# Designing an antibody Fv against a PqqD family protein

Our target is a PqqD family protein from Candidatus Thiomargarita nelsonii.

The target sequence: MKTNKPSRKSDILLQEIGNEVFLYDPSKGNLHVLNPTAILVWNQCDGEHTLTEIEENLRENFQVADEIELHSDVIEIVQNFTELGVLSNNEVING

The starting Fv, numbered sequentially along each chain: VH: QVQLVQSGAEVKKPGASVKVSCKASGYRFSDYTVNWVRQATGQGLEWMGGMELYNGKTGYAQKFQGRVTMTTNTAISTAYMELSSLRSEDTAVYYCVRTPSAGGLVPKTEIDFPWGQGTLVTVSS VL: QSVLTQPPSASGTPGQRVTISCSGSSSKFRGYIVSWYQQLPGTAPKLLIYSNKFRASGVPDRFSGSKSGTSASLAIGGLQSEDEADYYCAAQDRRLGYLWVFGGGTRLTVL

Backbone model:
Amino acid sequence: MKTNKPSRKSDILLQEIGNEVFLYDPSKGNLHVLNPTAILVWNQCDGEHTLTEIEENLRENFQVADEIELHSDVIEIVQNFTELGVLSNNEVING
Amino acid sequence: QVQLVQSGAEVKKPGASVKVSCKASGYRFSDYTVNWVRQATGQGLEWMGGMELYNGKTGYAQKFQGRVTMTTNTAISTAYMELSSLRSEDTAVYYCVRTPSAGGLVPKTEIDFPWGQGTLVTVSS
Amino acid sequence: QSVLTQPPSASGTPGQRVTISCSGSSSKFRGYIVSWYQQLPGTAPKLLIYSNKFRASGVPDRFSGSKSGTSASLAIGGLQSEDEADYYCAAQDRRLGYLWVFGGGTRLTVL
């Protein structure tokens, strides 16, 4: 797969309800609760950031010891968004 | 400002239950974990359990399994710890403490693990 | 069942460097995030170190933390009389977000 810059579907809404933040998918009627890390990753899923650039953004916003491996965290979060069907496919075939 | 304000001191008889509240303000309640820690006079800190607030998952120390229940009311940003079948050795100060949620990451904008002021629970016949 | 082991006491003289260890009994400690607390008599604990090595606001740079394998350490350089206190390590399983364990504490005496 050549999709290096995840992009959220345009109809998915990020909403605050009470003290919690949700992704709302109106096509499925689903709500998905996000923690602070997932919110930052979601906001970077604009089709313009690679997974590496998303990881760098996390390191800018969190105090992370060097021995902590964030790459797997970013992959896991993006894979979860993919499985939820909230990302579009922006493959660049002839890049 | 970030604050954790606990309910007041309580005196209980052996066999009773106590429910301590911890009201949070100044931050998004569900972004964090709340832990409960107690300290008997002259003793060390003893973790009792915690709850990751965005998903409601709990973990209890083995010593308290079956006697402790941790709950929340997210509408009022309040966590609760209930300890049942009280004994005299449960006499302690009980603290709530805000710690990072899943991933264990600490946001650079919020570099504190605030503690509640403590709630003295005295168990005497 | 995870247990964090600290020496029950430590001592040093003014100007020395003292190290307080914190050892996990489980290989799972490798994935934990460690914090350190100072507790002066009659007060609630105060955060010193978070995320293994980062000082909380207002903590002097003579306090430092590290973590390697199944062990973590708090070092206090240039020891001062006001450093006499109880010191606790605590660890959280960063994957689960709700597991948090304390070491038994170390009483530091400044001779």

Every structure and binding outcome here is a computed prediction, untested by experiment.

## Around the target's Gln63

We begin with two edits together, VH Val106 to Asn and VL Tyr50 to Asp. The valine, in CDR-H3, pairs its backbone with that of the target's Gln63, while the framework tyrosine rests against the same glutamine. It seems from the prediction that this variant binds less strongly than the starting design, which remains our incumbent. No reliable pose emerges, so we cannot inspect the new contacts or blame either edit alone.

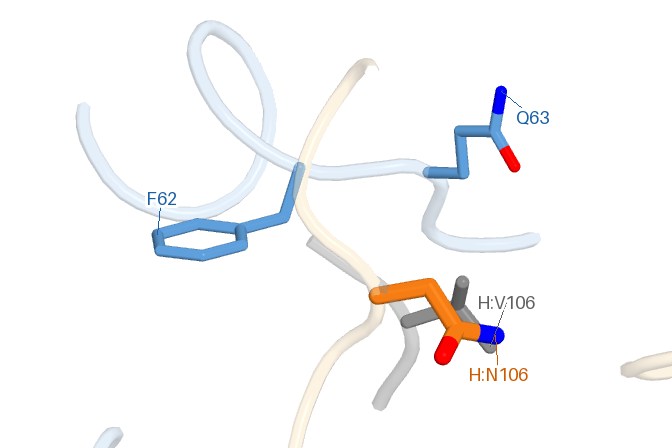
VH Val106 to Asn near the target's Phe62 and Gln63, with the old side chain gray, the new one orange and target residues blue. The close-ups each come from a single predicted structure, whose polar contacts are dashed; the text follows the consensus of the predictions, so the two can differ.

Next is VL Phe54 to Met, in CDR-L2, where the ring lies across the target's Gln63, Val64 and Ala65. The variant's predicted grip is looser than before, and we keep the phenylalanine. Again the pose is too uncertain to read, though a flexible methionine may cover this strand less well than a flat ring.

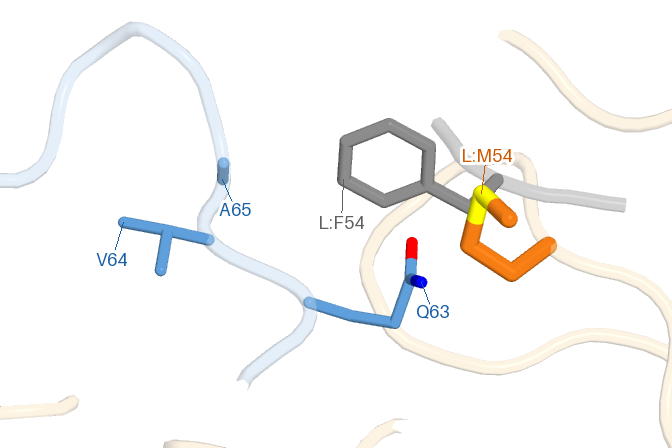
VL Phe54 to Met beside the target's Gln63, Val64 and Ala65.

## CDR-H1 and CDR-L3

Now we pair VH Ser30 to Thr with VH Asp31 to Phe. The serine hydrogen-bonds to the target's Glu20, and the aspartate sits against its Pro36. Placed in the incumbent, these edits favorably shift predicted binding, and both carry forward. VH Thr30 touches the target's Asn19 and Glu20 and bonds to the Asn19 backbone, while VH Phe31 spreads over its Val21, Pro36 and Ile39. A ring plausibly suits that nonpolar patch better than a charge, but the edits share the credit.

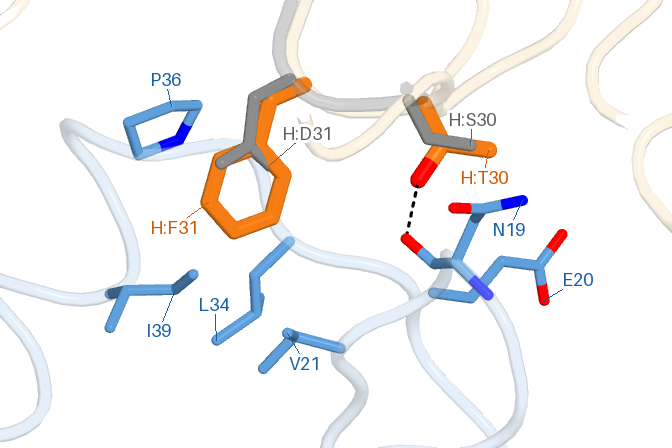
VH Ser30 to Thr and Asp31 to Phe, with the target's Asn19, Glu20, Val21, Leu34, Pro36 and Ile39.

VL Trp100 to Leu changes a CDR-L3 residue that has no lasting contact with the target. The edit probably improves binding, by the model's account, and joins the incumbent. The leucine makes no lasting contact either, so the contacts leave this gain unexplained.

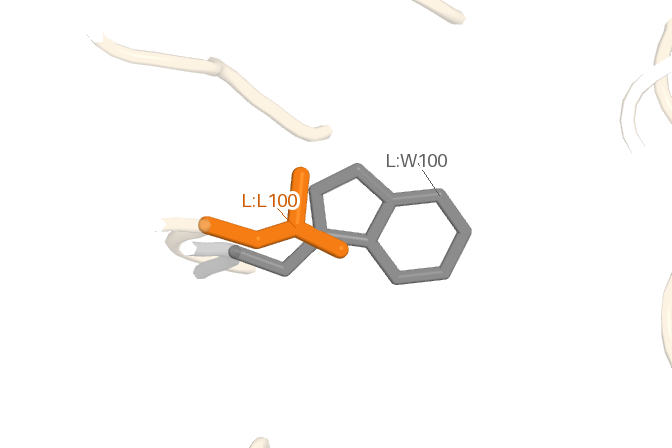
VL Trp100 to Leu, with no target residue near enough to draw.

The next trial combines VH Tyr27 to Asp with VL Arg94 to Tyr. The old tyrosine only grazes the target's Asn19, while the arginine leans on its Ile68 and forms a salt bridge with its Asp73. This variant seems, in the model, to bind less strongly than the incumbent, and we take neither edit.

VH Asp27 makes no consistent contact. VL Tyr94 lies against the target's Glu67 and Ile68 and bonds to its Glu69 backbone, but the salt bridge is gone. Meanwhile VH Arg28 leaves the target's Glu16. Either the lost charge pair or a disturbed CDR-H1 could be responsible.

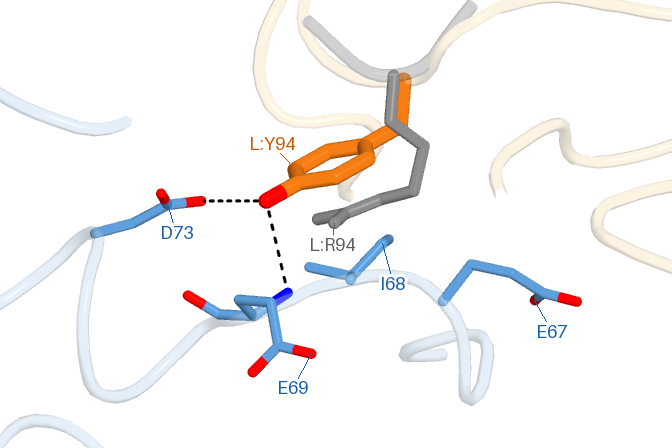
VL Arg94 to Tyr near the target's Glu67, Ile68, Glu69 and Asp73, with the old binder overlaid on the new pose.

## CDR-H3 and the neighboring VL residues

Consider VH Leu105 to Tyr. The leucine, in CDR-H3, nestles against the target's Phe62 and Leu70. The variant's computed grip is tighter than before, and it becomes the incumbent.

The tyrosine keeps those partners, extends to the target's Thr37, Val64 and Ile68, and hydrogen-bonds to its Asp73. Next door, VH Gly104 gains a backbone bond with the target's Ala65. Some contacts fade elsewhere, but tyrosine appears to match a mostly hydrophobic site with an acid at its edge.

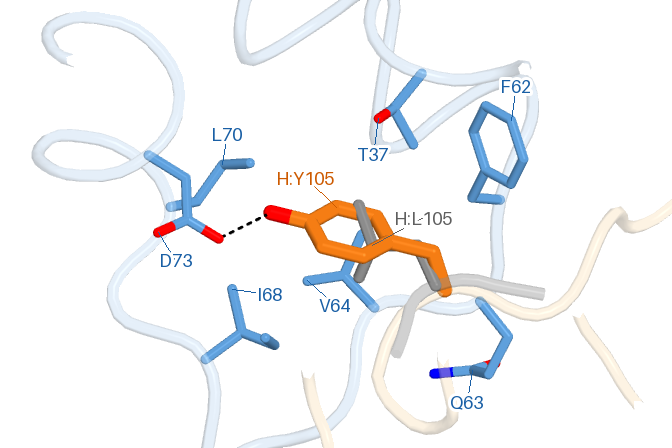
VH Leu105 to Tyr among the target's Thr37, Phe62, Gln63, Val64, Ile68, Leu70 and Asp73.

VL Arg30 to Lys alters a CDR-L1 residue that just brushes the target's Glu67. The edit leaves predicted binding about where it was, so the arginine stays. Lysine brushes the same glutamate, and exchanging one positive charge for another at the periphery probably matters little.

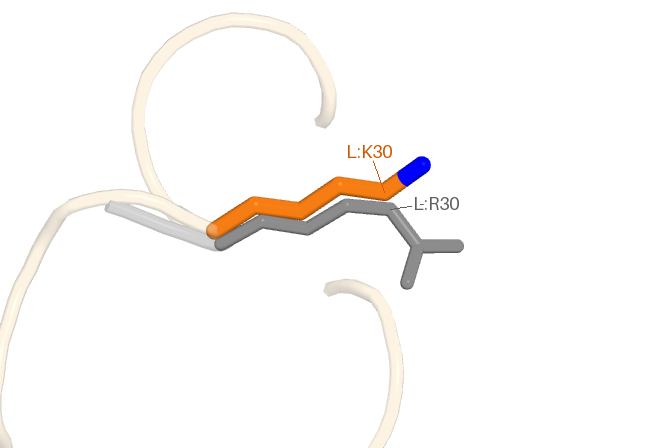
VL Arg30 to Lys, with no target residue within drawing range.

VH Tyr105 to Phe removes the hydroxyl that bonds to the target's Asp73 and keeps the ring that fills the site. The prediction is that this greatly impairs binding, and the incumbent stands. Phenylalanine touches the same target residues but cannot make that hydrogen bond, and the backbone link from VH Gly104 to the target's Ala65 also disappears. We can infer that the hydroxyl helps seat the whole loop.

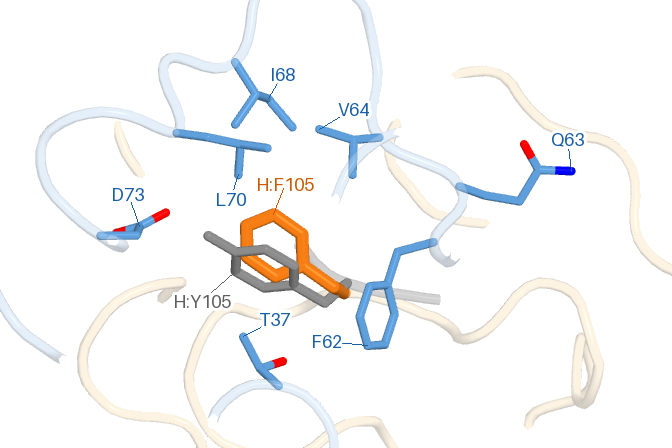
VH Tyr105 to Phe, with the target's Thr37, Phe62, Val64, Ile68, Leu70 and Asp73.

Now take VL Tyr50 to Leu, at the framework position resting on the target's Gln63. It seems that the modelled variant binds far less strongly than the incumbent, so we retain tyrosine. Leucine fails to stay in touch with the target, and the VH Gly104 backbone bond is lost. The ring's reach may be needed to support the target strand running beside CDR-H3.

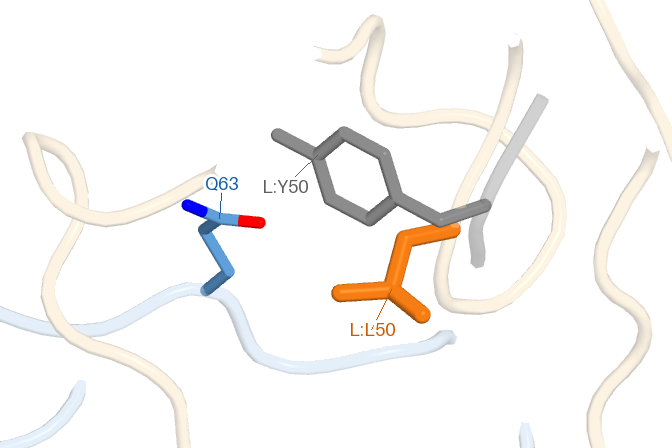
VL Tyr50 to Leu beside the target's Gln63.

VH Tyr105 to Ala replaces the ring that spans the target's hydrophobic site and reaches its Asp73. The variant's predicted grip is much looser than before, and we set it aside. Alanine touches only the target's Phe62. A methyl group presumably leaves most of the site empty, and it offers the aspartate nothing.

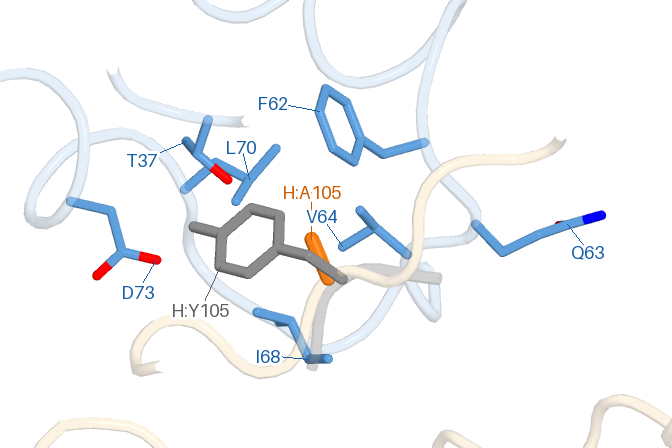
VH Tyr105 to Ala, with the target's Thr37, Phe62, Val64, Ile68, Leu70 and Asp73.

## Beside the target's Glu67 and Ile68

Our next edit is VL Arg94 to His. In the current incumbent, this arginine lies along the target's Glu67 and Ile68 and bonds to the Glu67 backbone. Histidine leaves computed binding essentially unchanged and is not adopted. It keeps the packing without the hydrogen bond, which suggests that the bond adds little.

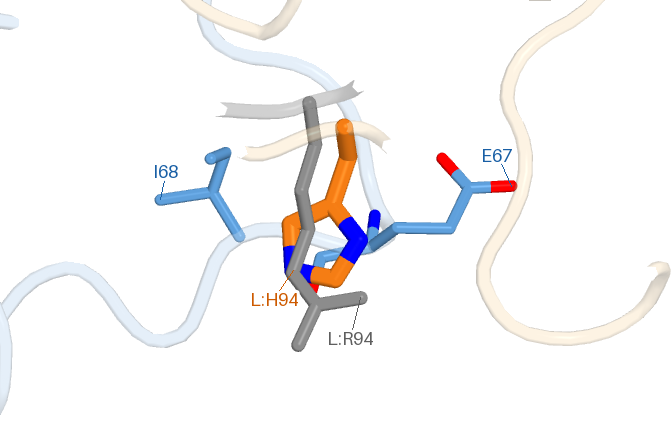
VL Arg94 to His against the target's Glu67 and Ile68.

Then comes VL Arg94 to Tyr, this time alone, replacing the same contacts with the target's Glu67 and Ile68. The model says it probably makes no difference to binding, so arginine remains. Tyrosine also covers both residues without the bond.

That casts suspicion on VH Tyr27 to Asp in the earlier pair. We cannot be sure, though, because VL Arg94 then had a salt bridge to the target's Asp73, which it lacks in this incumbent.

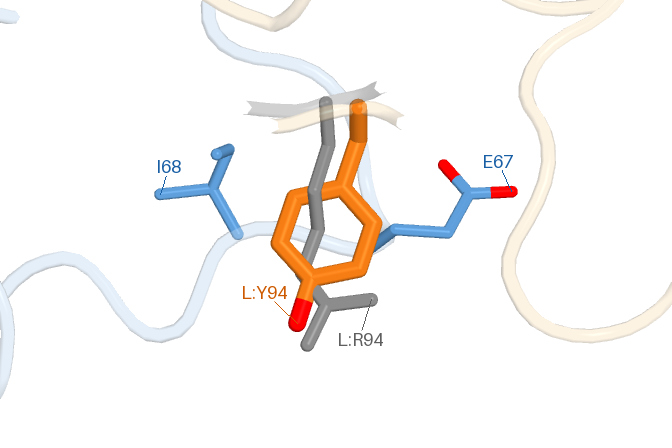
VL Arg94 to Tyr against the target's Glu67 and Ile68.

## Across the VH loops

Here we combine VH Arg28 to Phe with VH Tyr105 to Trp. The arginine forms a salt bridge with the target's Glu16, and the tyrosine occupies the site between its Phe62 and Asp73. This variant is predicted to bind far less strongly than the incumbent, and neither edit survives.

VH Phe28 trades the salt bridge for packing on the target's Glu16, Asn19 and Val21. VH Trp105 still bonds to the target's Asp73 and reaches its Leu58, but leaves its Val64 and Ile68, and the VH Gly104 backbone bond goes too. The larger ring may sit awkwardly, although we cannot separate that from the lost charge.

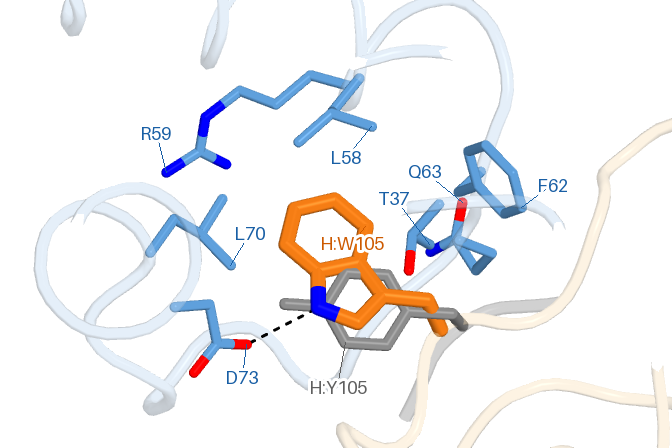
VH Tyr105 to Trp, with the target's Thr37, Leu58, Arg59, Phe62, Gln63, Leu70 and Asp73.

VH Tyr105 to Arg puts a positive charge where the ring and hydroxyl meet the target's Phe62 and Asp73. The variant's modelled grip is much looser than before, so tyrosine holds its place. Arginine does form a salt bridge with Asp73 and touches Phe62 and Leu70, but it abandons the target's Thr37, Val64 and Ile68. Together with the phenylalanine trial, this suggests that the site needs both broad packing and a polar bond.

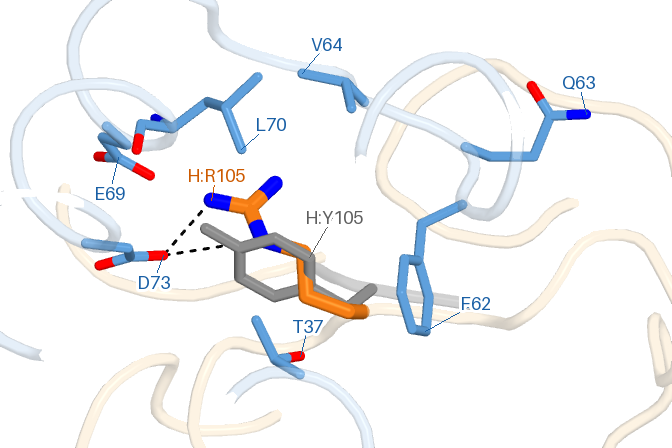
VH Tyr105 to Arg, with the target's Thr37, Phe62, Val64, Glu69, Leu70 and Asp73.

One position back, we try VH Gly104 to Ser. The glycine pairs its backbone with that of the target's Ala65. Placed in the incumbent, serine shifts predicted binding sharply for the worse and is dropped. It merely skims the target's Asn35, Pro36 and Thr37, the backbone bond is gone, and VH Tyr105 slips off the target's Ile68. Glycine may permit a turn or a close approach that a side chain obstructs.

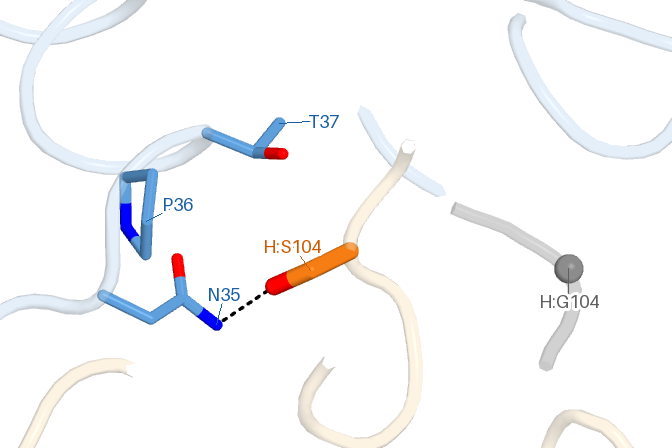
VH Gly104 to Ser near the target's Asn35, Pro36 and Thr37, with the old binder overlaid on the new pose.

Back in CDR-H1, VH Thr30 to Phe replaces a residue that touches the target's Asn19 and bonds to its backbone. This probably impairs binding, according to the prediction, and we keep threonine. The ring lies on the target's Asn19 and Glu20 without that bond. A small hydroxyl side chain likely suits this polar turn better.

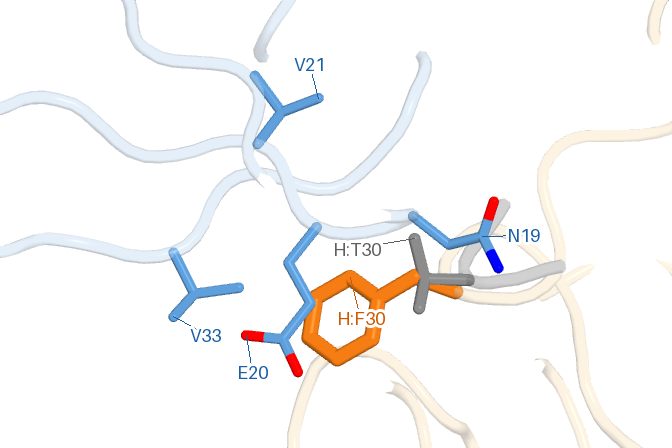
VH Thr30 to Phe near the target's Asn19, Glu20, Val21 and Val33.

In CDR-H2 we make VH Tyr54 to Ser, where the ring covers the target's Val33, Leu34 and Asn35. It seems that the computed variant binds less strongly than the incumbent, which is unchanged. Serine reaches only Asn35, so the loss plausibly comes from uncovering the nonpolar surface beside it.

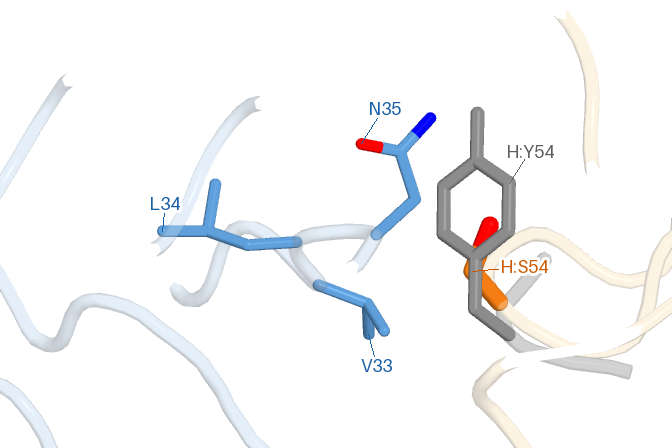
VH Tyr54 to Ser beside the target's Val33, Leu34 and Asn35.

## The interface as a whole

The best design overall carries VH Ser30 to Thr, VH Asp31 to Phe, VH Leu105 to Tyr and VL Trp100 to Leu. It is predicted to bind far better than the start, with a confidently modelled interface.

Its sequence: VH: QVQLVQSGAEVKKPGASVKVSCKASGYRFTFYTVNWVRQATGQGLEWMGGMELYNGKTGYAQKFQGRVTMTTNTAISTAYMELSSLRSEDTAVYYCVRTPSAGGYVPKTEIDFPWGQGTLVTVSS VL: QSVLTQPPSASGTPGQRVTISCSGSSSKFRGYIVSWYQQLPGTAPKLLIYSNKFRASGVPDRFSGSKSGTSASLAIGGLQSEDEADYYCAAQDRRLGYLLVFGGGTRLTVL

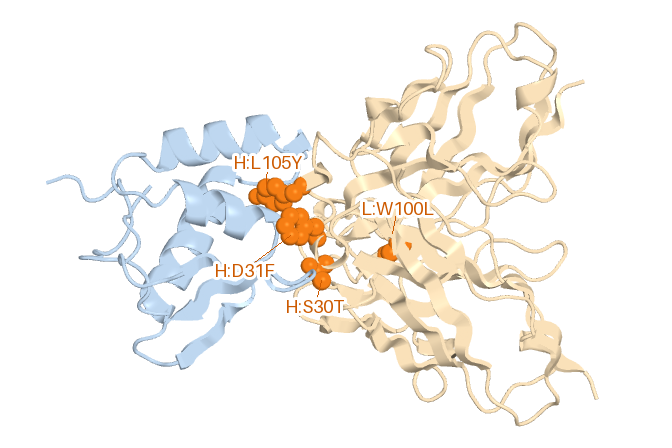
The final complex, with the target pale blue, the binder pale orange and the side chains that differ from the start as orange spheres.

So what does this target want? Above all, the predictions favor tyrosine at VH 105, packing among the target's Thr37, Phe62, Val64, Ile68 and Leu70 while bonding to its Asp73. They favor glycine at VH 104, in a loop whose backbone pairs with the target's Ala65, Gln63 and Asn61 through VH Gly104, Val106 and Lys108. Aromatic rings at VL 50 and VL 54 flank the target's Gln63.

On the other side of the interface, they favor tyrosine at VH 54 over the target's Val33 to Asn35. They also favor, as a pair, threonine at VH 30 for the target's Asn19 backbone and phenylalanine at VH 31 for its Val21, Pro36 and Ile39. Leucine is preferred to tryptophan at VL 100 for unclear reasons, while VL 30 accepts lysine and VL 94 accepts histidine or tyrosine.

The predictions argue against a side chain at VH 104, a bulky ring at VH 30, and removing the rings at VH 54, VL 50 or VL 54. At VH 105, they warn against giving up either the broad packing or the bond to the target's Asp73.